# Side-chain substitutions in a minibinder against a phage associated protein

Target, phage associated protein: MSRKKEVLAYIRKNPGCTATAVANEVFGKWRWSGWIFARNDIGALCDEGLVGERFYRGVSVFYPVEVKEAV

Starting minibinder: SEAERNAAILRALKQIFERIARKYLRIARRRGMSLREARMLALGQMSAYVRVVKENTSVSDEDLGRVIDQVEPEFHRLQ

Predicted complex (target, then binder):
């Protein structure tokens, strides 16, 4: 199940969150599959340039990417 | 038919996911890795398969979720 818009909104409200946090808050009715769906949506958002991935103590954390207007 | 093809894909995927779960449980027992770490590694590997299936087939996310979540009891049973 893809909920990319809801995932992006969550990350914008909670910068530095983990994939597990996204899974719990956006896909909370799903068990193992919730994490996988969350991770795939996050990956797609990263590929689109809307989310940035950082590592903190060996765990991926995710931030919204701000678009800076040039001119 | 598309329904029969999707059912075959889901059966094959379940077998793959069960093998992944068994793999990381074996690694966890051998290396002293926690079950939580083994679970996360298994989920990471499974997620790559899920992406490929979603990109290349008409299998529904609900059916994928059901198959993935069927592996969870097997993971606990295998210890």
């Amino acid at each position: 199940m893809s909920r990319k818009k809801e995932v992006l909104a969550y990350i914008r409200k909670n910068p530095g969150c983990t994939a597990t946090a996204v899974a719990n808050e956006v896909f909370g009715k799903w068990r193992w599959s919730g994490w996988i769906f969350a991770r795939n949506d996050i990956g797609a958002l990263c590929d689109e340039g809307l989310v940035g991935e950082r590592f903190y103590r060996g765990v991926s954390v995710f931030y919204p990417v701000e678009v800076k207007e040039a001119v | 038919s598309e329904a029969e093809r999707n059912a075959a894909i889901l059966r094959a995927l379940k077998q793959i996911f069960e093998r992944i779960a068994r793999k990381y449980l074996r690694i966890a027992r051998r290396r002293g890795m926690s079950l939580r770490e083994a679970r996360m590694l298994a989920l990471g590997q499974m997620s790559a398969y899920v992406r490929v299936v979603k990109e290349n087939t008409s299998v529904s996310d609900e059916d994928l979720g059901r198959v993935i979540d069927q592996v969870e009891p097997e993971f606990h049973r295998l210890q």

All structures and changes in binding described here were computed by a model, not measured.

## 1. Ile68Trp

Ile68Trp, in binder helix 3, ranked lower than the starting design, which remained the incumbent. Isoleucine had rested against target Trp32, Ser33 and Ile36, whereas the variant could not be placed reliably. The indole was probably too bulky for that space.

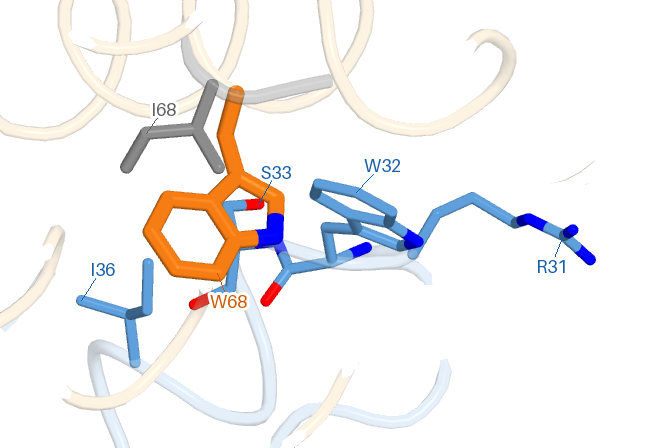
Ile68Trp overlaid on the earlier pose, with the old side chain gray, the new one orange, and target Arg31, Trp32, Ser33 and Ile36 blue. Throughout, dashed lines are the polar contacts of just the one model drawn; some don't hold up in repeat predictions, and the text doesn't count them.

## 2. Leu43Gln

Leu43Gln, in helix 2, was predicted to destabilize the complex. Leucine had lain against target Trp32, Trp35 and Ile36, and with glutamine the binding mode became uncertain. An amide buried among these nonpolar groups would likely shed water without gaining hydrogen bonds in return.

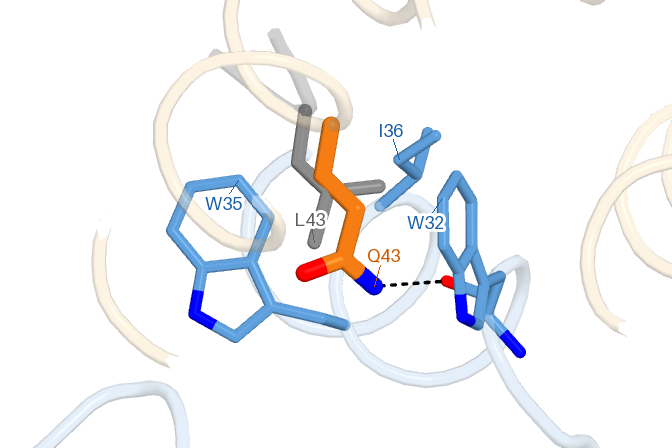
Leu43Gln beside target Trp32, Trp35 and Ile36.

## 3. Glu62Arg

The helix 3 charge reversal Glu62Arg left the ranking essentially unchanged and was not kept. Neither side chain touched the target consistently. The modelled binder adopted a different pose, which these contacts did not explain.

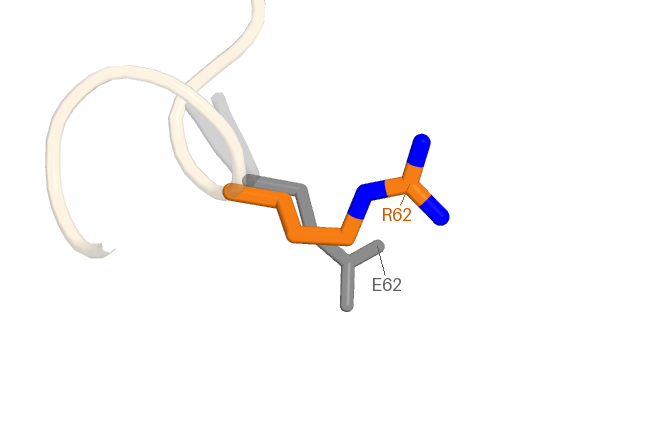
Glu62Arg with the old binder overlaid on the new pose and no target residue near enough to draw.

## 4. Asp61Asn and Arg66Met

Predicted affinity decreased when Asp61Asn and Arg66Met were combined in helix 3. Binder Asp61 had hydrogen-bonded to the backbone of target Met1 and Ser2, while Arg66 had no regular partner. The variant lacked a dependable pose. Asparagine may have been a poorer hydrogen-bond acceptor, but neither mutation was tested alone.

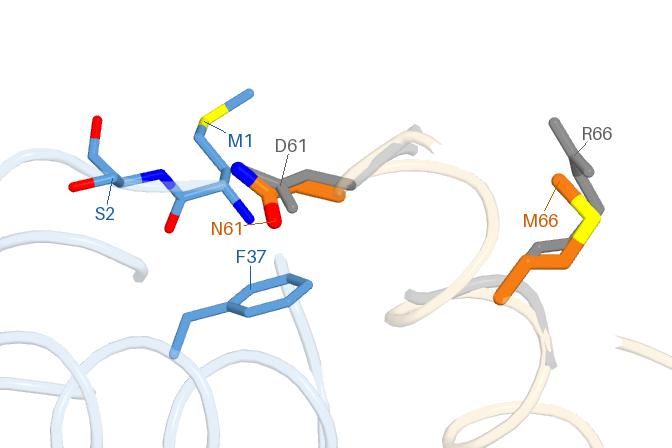
Asp61Asn and Arg66Met overlaid on the earlier pose, with target Met1, Ser2 and Phe37.

## 5. Ile68Val and Val71Lys

Ile68Val with Val71Lys, both in helix 3, was predicted to diminish binding. Both original residues had touched target Trp32, with Ile68 also reaching Ser33 and Ile36, and no convincing arrangement emerged without them. Removing a methylene group, placing a charge beside the indole, or both could have disrupted this hydrophobic cluster.

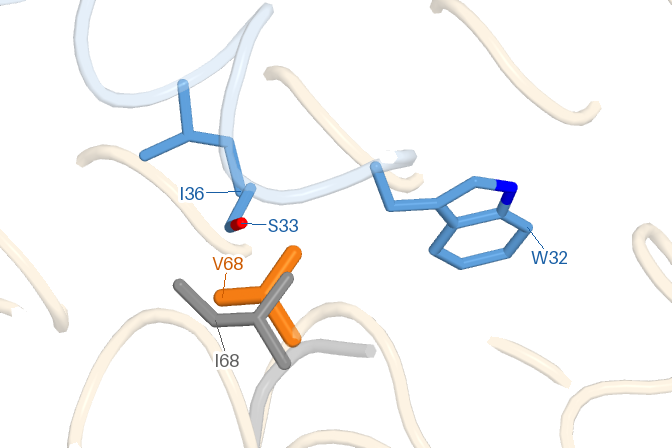
Ile68Val overlaid on the earlier pose, with target Trp32, Ser33 and Ile36.

## 6. Arg51Asn

The helix 2 variant Arg51Asn ranked lower. Arginine had only grazed target Asn40, so the contacts hardly explained why the binder's placement became doubtful. Asparagine's low helix propensity may have contributed.

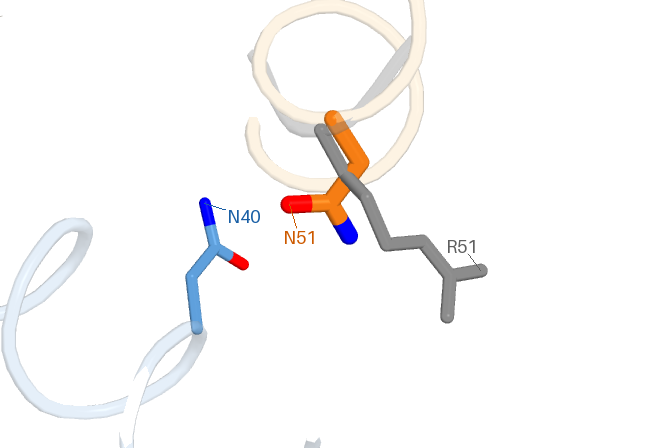
Arg51Asn overlaid on the earlier pose, with target Asn40.

## 7. Arg39Met

Arg39Met, in binder helix 2, was predicted to boost binding, and this variant became the incumbent. Methionine kept arginine's contact with target Trp32, and binder Glu72 gained a hydrogen bond to that tryptophan's backbone. A flexible, uncharged side chain plausibly suited the nonpolar surroundings of the ring better.

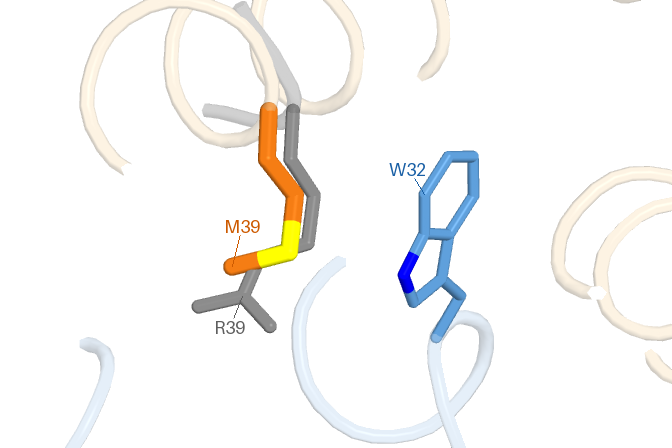
Arg39Met beside target Trp32.

## 8. Gly65Ile

Predicted affinity increased greatly with Gly65Ile in helix 3, which joined Met39 in the incumbent. Glycine had only brushed target Trp30, Ser33 and Phe37, whereas isoleucine packed against the latter two. Binder Met39 and Leu43 also reached target Trp30, and binder Ser47 met target Arg39.

In exchange, binder Asp69 lost its contact with target Arg31 and its hydrogen bonds to Ser33. Filling a gap with nonpolar surface, and perhaps steadying the helix by replacing glycine, apparently outweighed those losses.

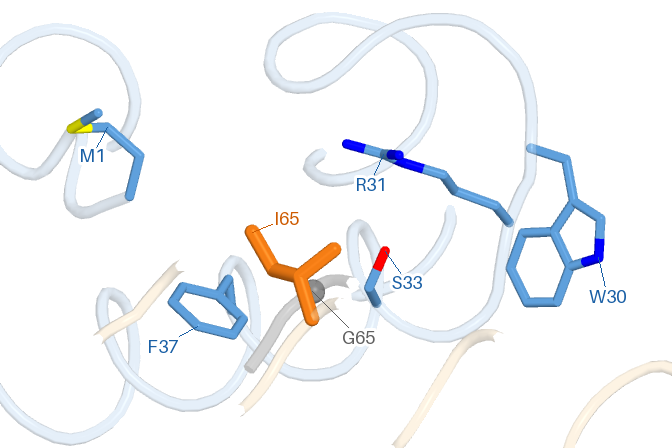
Gly65Ile with target Met1, Trp30, Arg31, Ser33 and Phe37.

## 9. Leu43Tyr and Gly44Asp

The adjacent helix 2 mutations Leu43Tyr and Gly44Asp together ranked far lower. Leucine had contacted target Trp30, Trp32, Trp35 and Ile36, while glycine lay at the edge of Trp35. The variant had no well-defined binding mode. Tyrosine may have crowded the patch, or aspartate may have brought an unpaired charge against it.

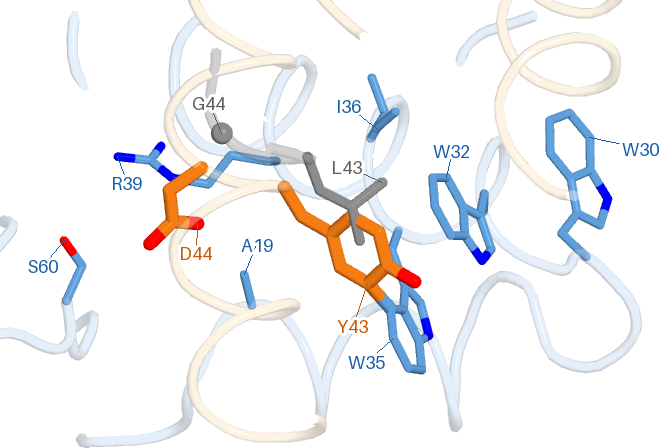
Leu43Tyr and Gly44Asp with target residues including Trp30, Trp32, Trp35 and Ile36.

## 10. Met46Arg and Phe75Leu

Combining Met46Arg in helix 2 with Phe75Leu in helix 3 was predicted to destabilize the complex severely. Methionine had touched target Trp32 and Ile36, and phenylalanine Trp32. The binder moved to another pose, in which neither replacement held a lasting contact. The added charge, the lost ring, or both probably spoiled the pocket around Trp32.

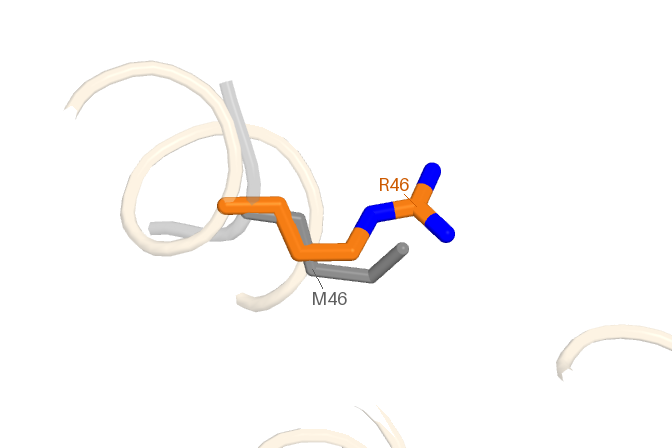
Met46Arg with the old binder overlaid on the new pose and no target residue within drawing range.

## 11. Ala21Ile and Phe75Trp

Ala21Ile in helix 1 with Phe75Trp in helix 3 ranked higher, and both were carried forward. Isoleucine reached target Trp32, which alanine had not, and the new tryptophan preserved phenylalanine's contact with the same residue. Larger hydrophobic groups likely enclosed the target indole more fully, although their separate contributions were unresolved.

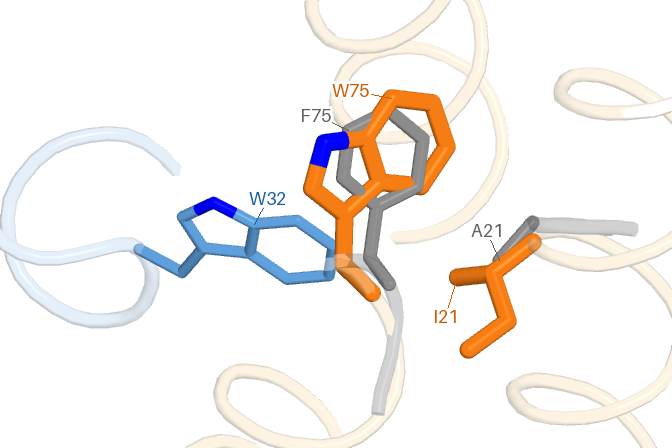
Ala21Ile and Phe75Trp beside target Trp32.

## 12. Ser47Trp and Glu72Phe

Predicted affinity decreased sharply with Ser47Trp in helix 2 and Glu72Phe in helix 3. Serine had sat against target Ile36 and Arg39, and glutamate had both touched Trp32 and hydrogen-bonded to its backbone. No trustworthy pose remained. Crowding by the new rings and loss of that hydrogen bond were both plausible causes.

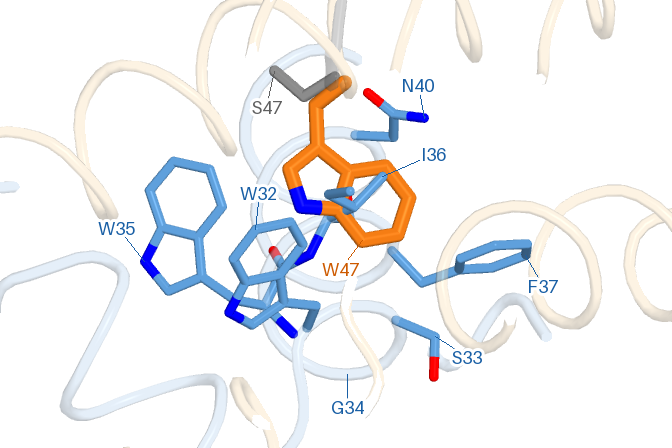
Ser47Trp overlaid on the earlier pose, with target residues including Trp35, Ile36 and Asn40.

## 13. Leu64Gly

Leu64Gly, in helix 3, was predicted to diminish binding greatly. Leucine had leaned on target Phe37, and without it the binder could not be positioned with confidence. The loss of nonpolar cover for that ring was a likely cause, possibly compounded by a more flexible helix.

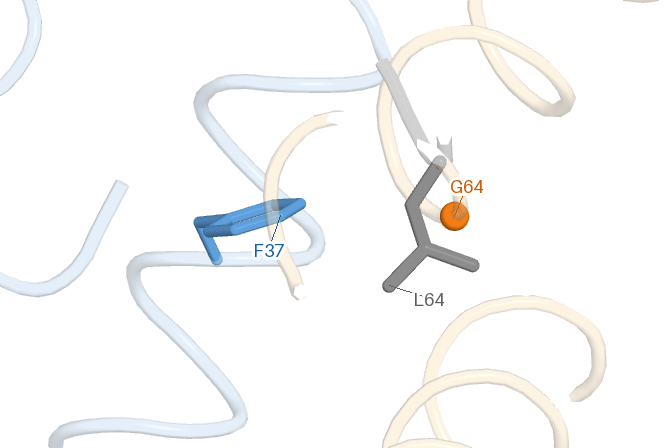
Leu64Gly overlaid on the earlier pose, with target Phe37.

## 14. Met39Val

Met39Val, in helix 2, ranked below the incumbent. Methionine had spanned target Trp30 and Trp32, but valine reached only Trp32. Hydrophobicity alone therefore seemed insufficient, and the position appeared to favor a side chain that was long as well as uncharged.

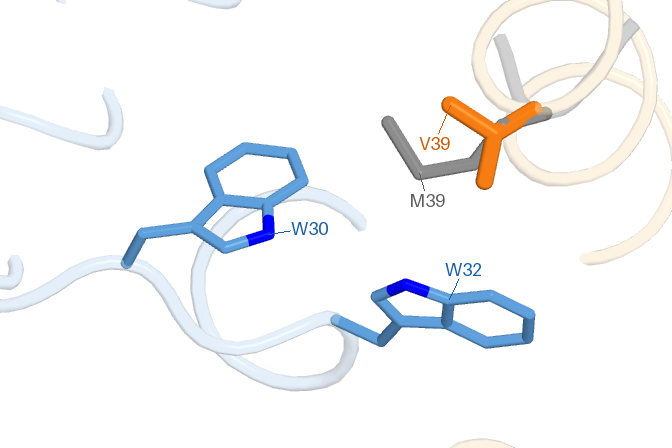
Met39Val beside target Trp30 and Trp32.

## 15. Glu72Ile

In helix 3, Glu72Ile was predicted to destabilize the complex. Isoleucine still touched target Trp32 but could not accept a hydrogen bond from its backbone. Binder Val50 gained contact with target Phe37 as binder Leu64 lost it, and binder Arg51 settled against target Asn40 and Gly43. The new packing apparently failed to make up for the lost interactions.

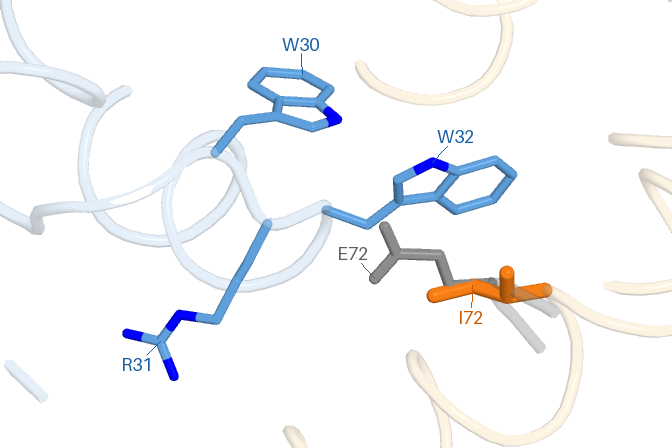
Glu72Ile with target Trp30, Arg31 and Trp32.

## 16. Ser47Val and Arg51Leu

The helix 2 pair Ser47Val and Arg51Leu decreased predicted affinity. Valine added target Trp35 to serine's contacts with Ile36 and Arg39. Leucine, however, merely skimmed target Asn40, whereas the incumbent's arginine formed a salt bridge with target Asp47. Losing that charge pair may have outweighed the extra packing, though valine's own effect was not isolated.

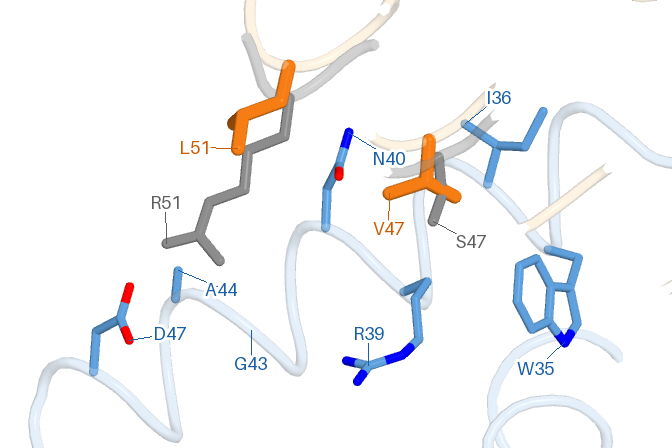
Ser47Val and Arg51Leu with target residues including Trp35, Ile36, Arg39, Asn40 and Asp47.

## 17. Leu64Arg

Leu64Arg, in helix 3, ranked far lower. The pose changed, and arginine found no consistent partner to replace leucine's contact with target Phe37. Because arginine, unlike glycine, favors helices, the two results together suggested that this position needed hydrophobic packing.

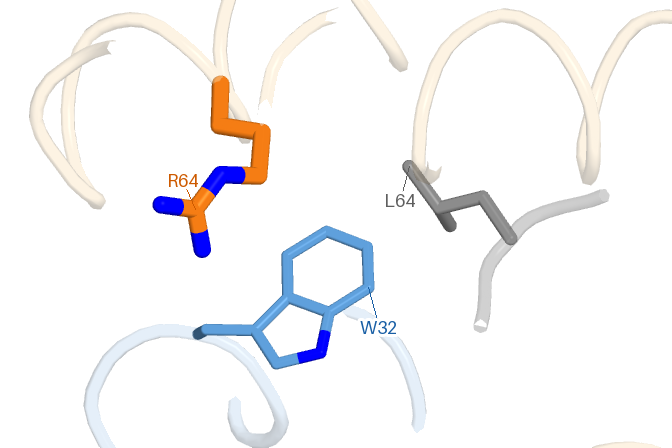
Leu64Arg with the old binder overlaid on the new pose, and target Trp32.

## 18. Lys54Arg

Lys54Arg, in helix 2, left predicted affinity about the same, so the incumbent stood. Lysine had scarcely reached target Phe37 and Asn40, whereas arginine lay against the former and hydrogen-bonded to the latter. Binder Ser47 gained a backbone hydrogen bond to target Asn40, and binder Arg51 met Asn40 and Gly43. However, binder Asp61 and Leu64 lost their packing against target Met1 and Phe37, respectively, so gains and losses may have cancelled.

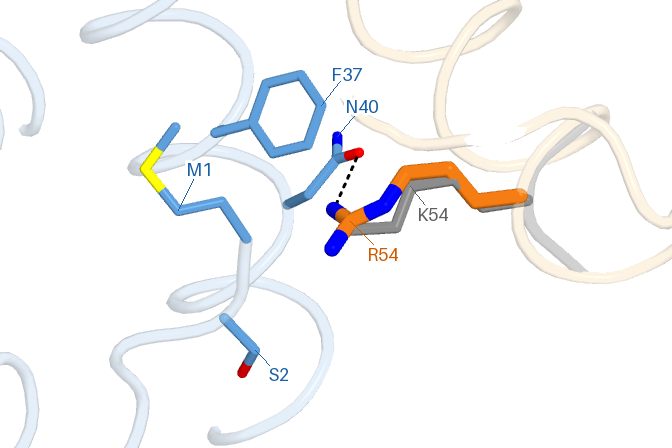
Lys54Arg with target Met1, Ser2, Phe37 and Asn40.

## The final design and the target's preferences

The best design was variant 11, which carried Ala21Ile, Arg39Met, Gly65Ile and Phe75Trp. It ranked far higher than the start, and its interface was predicted with confidence.

Final sequence: SEAERNAAILRALKQIFERIIRKYLRIARRRGMSLREAMMLALGQMSAYVRVVKENTSVSDEDLIRVIDQVEPEWHRLQ

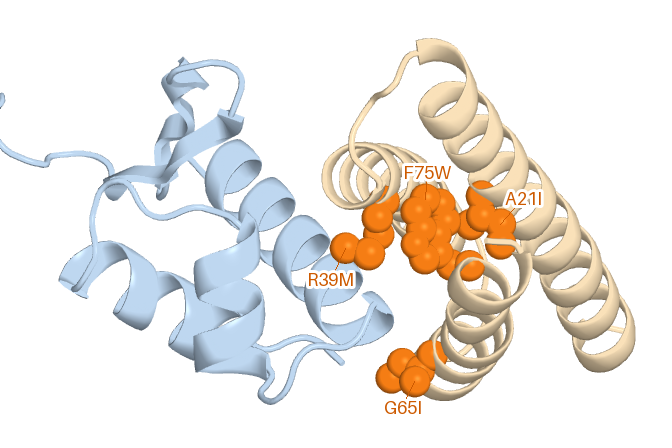
The final complex, with the target pale blue, the binder pale orange, and the side chains from Ala21Ile, Arg39Met, Gly65Ile and Phe75Trp as orange spheres.

The predictions favored a hydrophobic enclosure for target Trp32, built from binder Ile21, Met39, Leu43, Met46, Ile68 and Trp75. A long, uncharged residue at position 39 also reached target Trp30, while binder Met40, Leu43 and Val50 extended the nonpolar surface over target Trp35 and Ile36. Target Phe37 was best served by aliphatic side chains at binder positions 64 and 65, with Asp61 alongside. Polar residues were favored where they had specific partners: binder Glu72 for the backbone of target Trp32, and binder Arg51 for target Asp47.

The predictions disfavored glycine at binder positions 64 and 65, polar or charged replacements for Leu43 and Leu64, a shorter residue at 39, and tryptophan at 68. Paired mutations gave less direct warnings against charges at 44, 46 and 71 and aromatic rings at 43, 47 and 72. Overall, added hydrophobic bulk was favored where it appeared to fill a gap, and disfavored where it displaced a hydrogen bond or salt bridge made by the residue it replaced.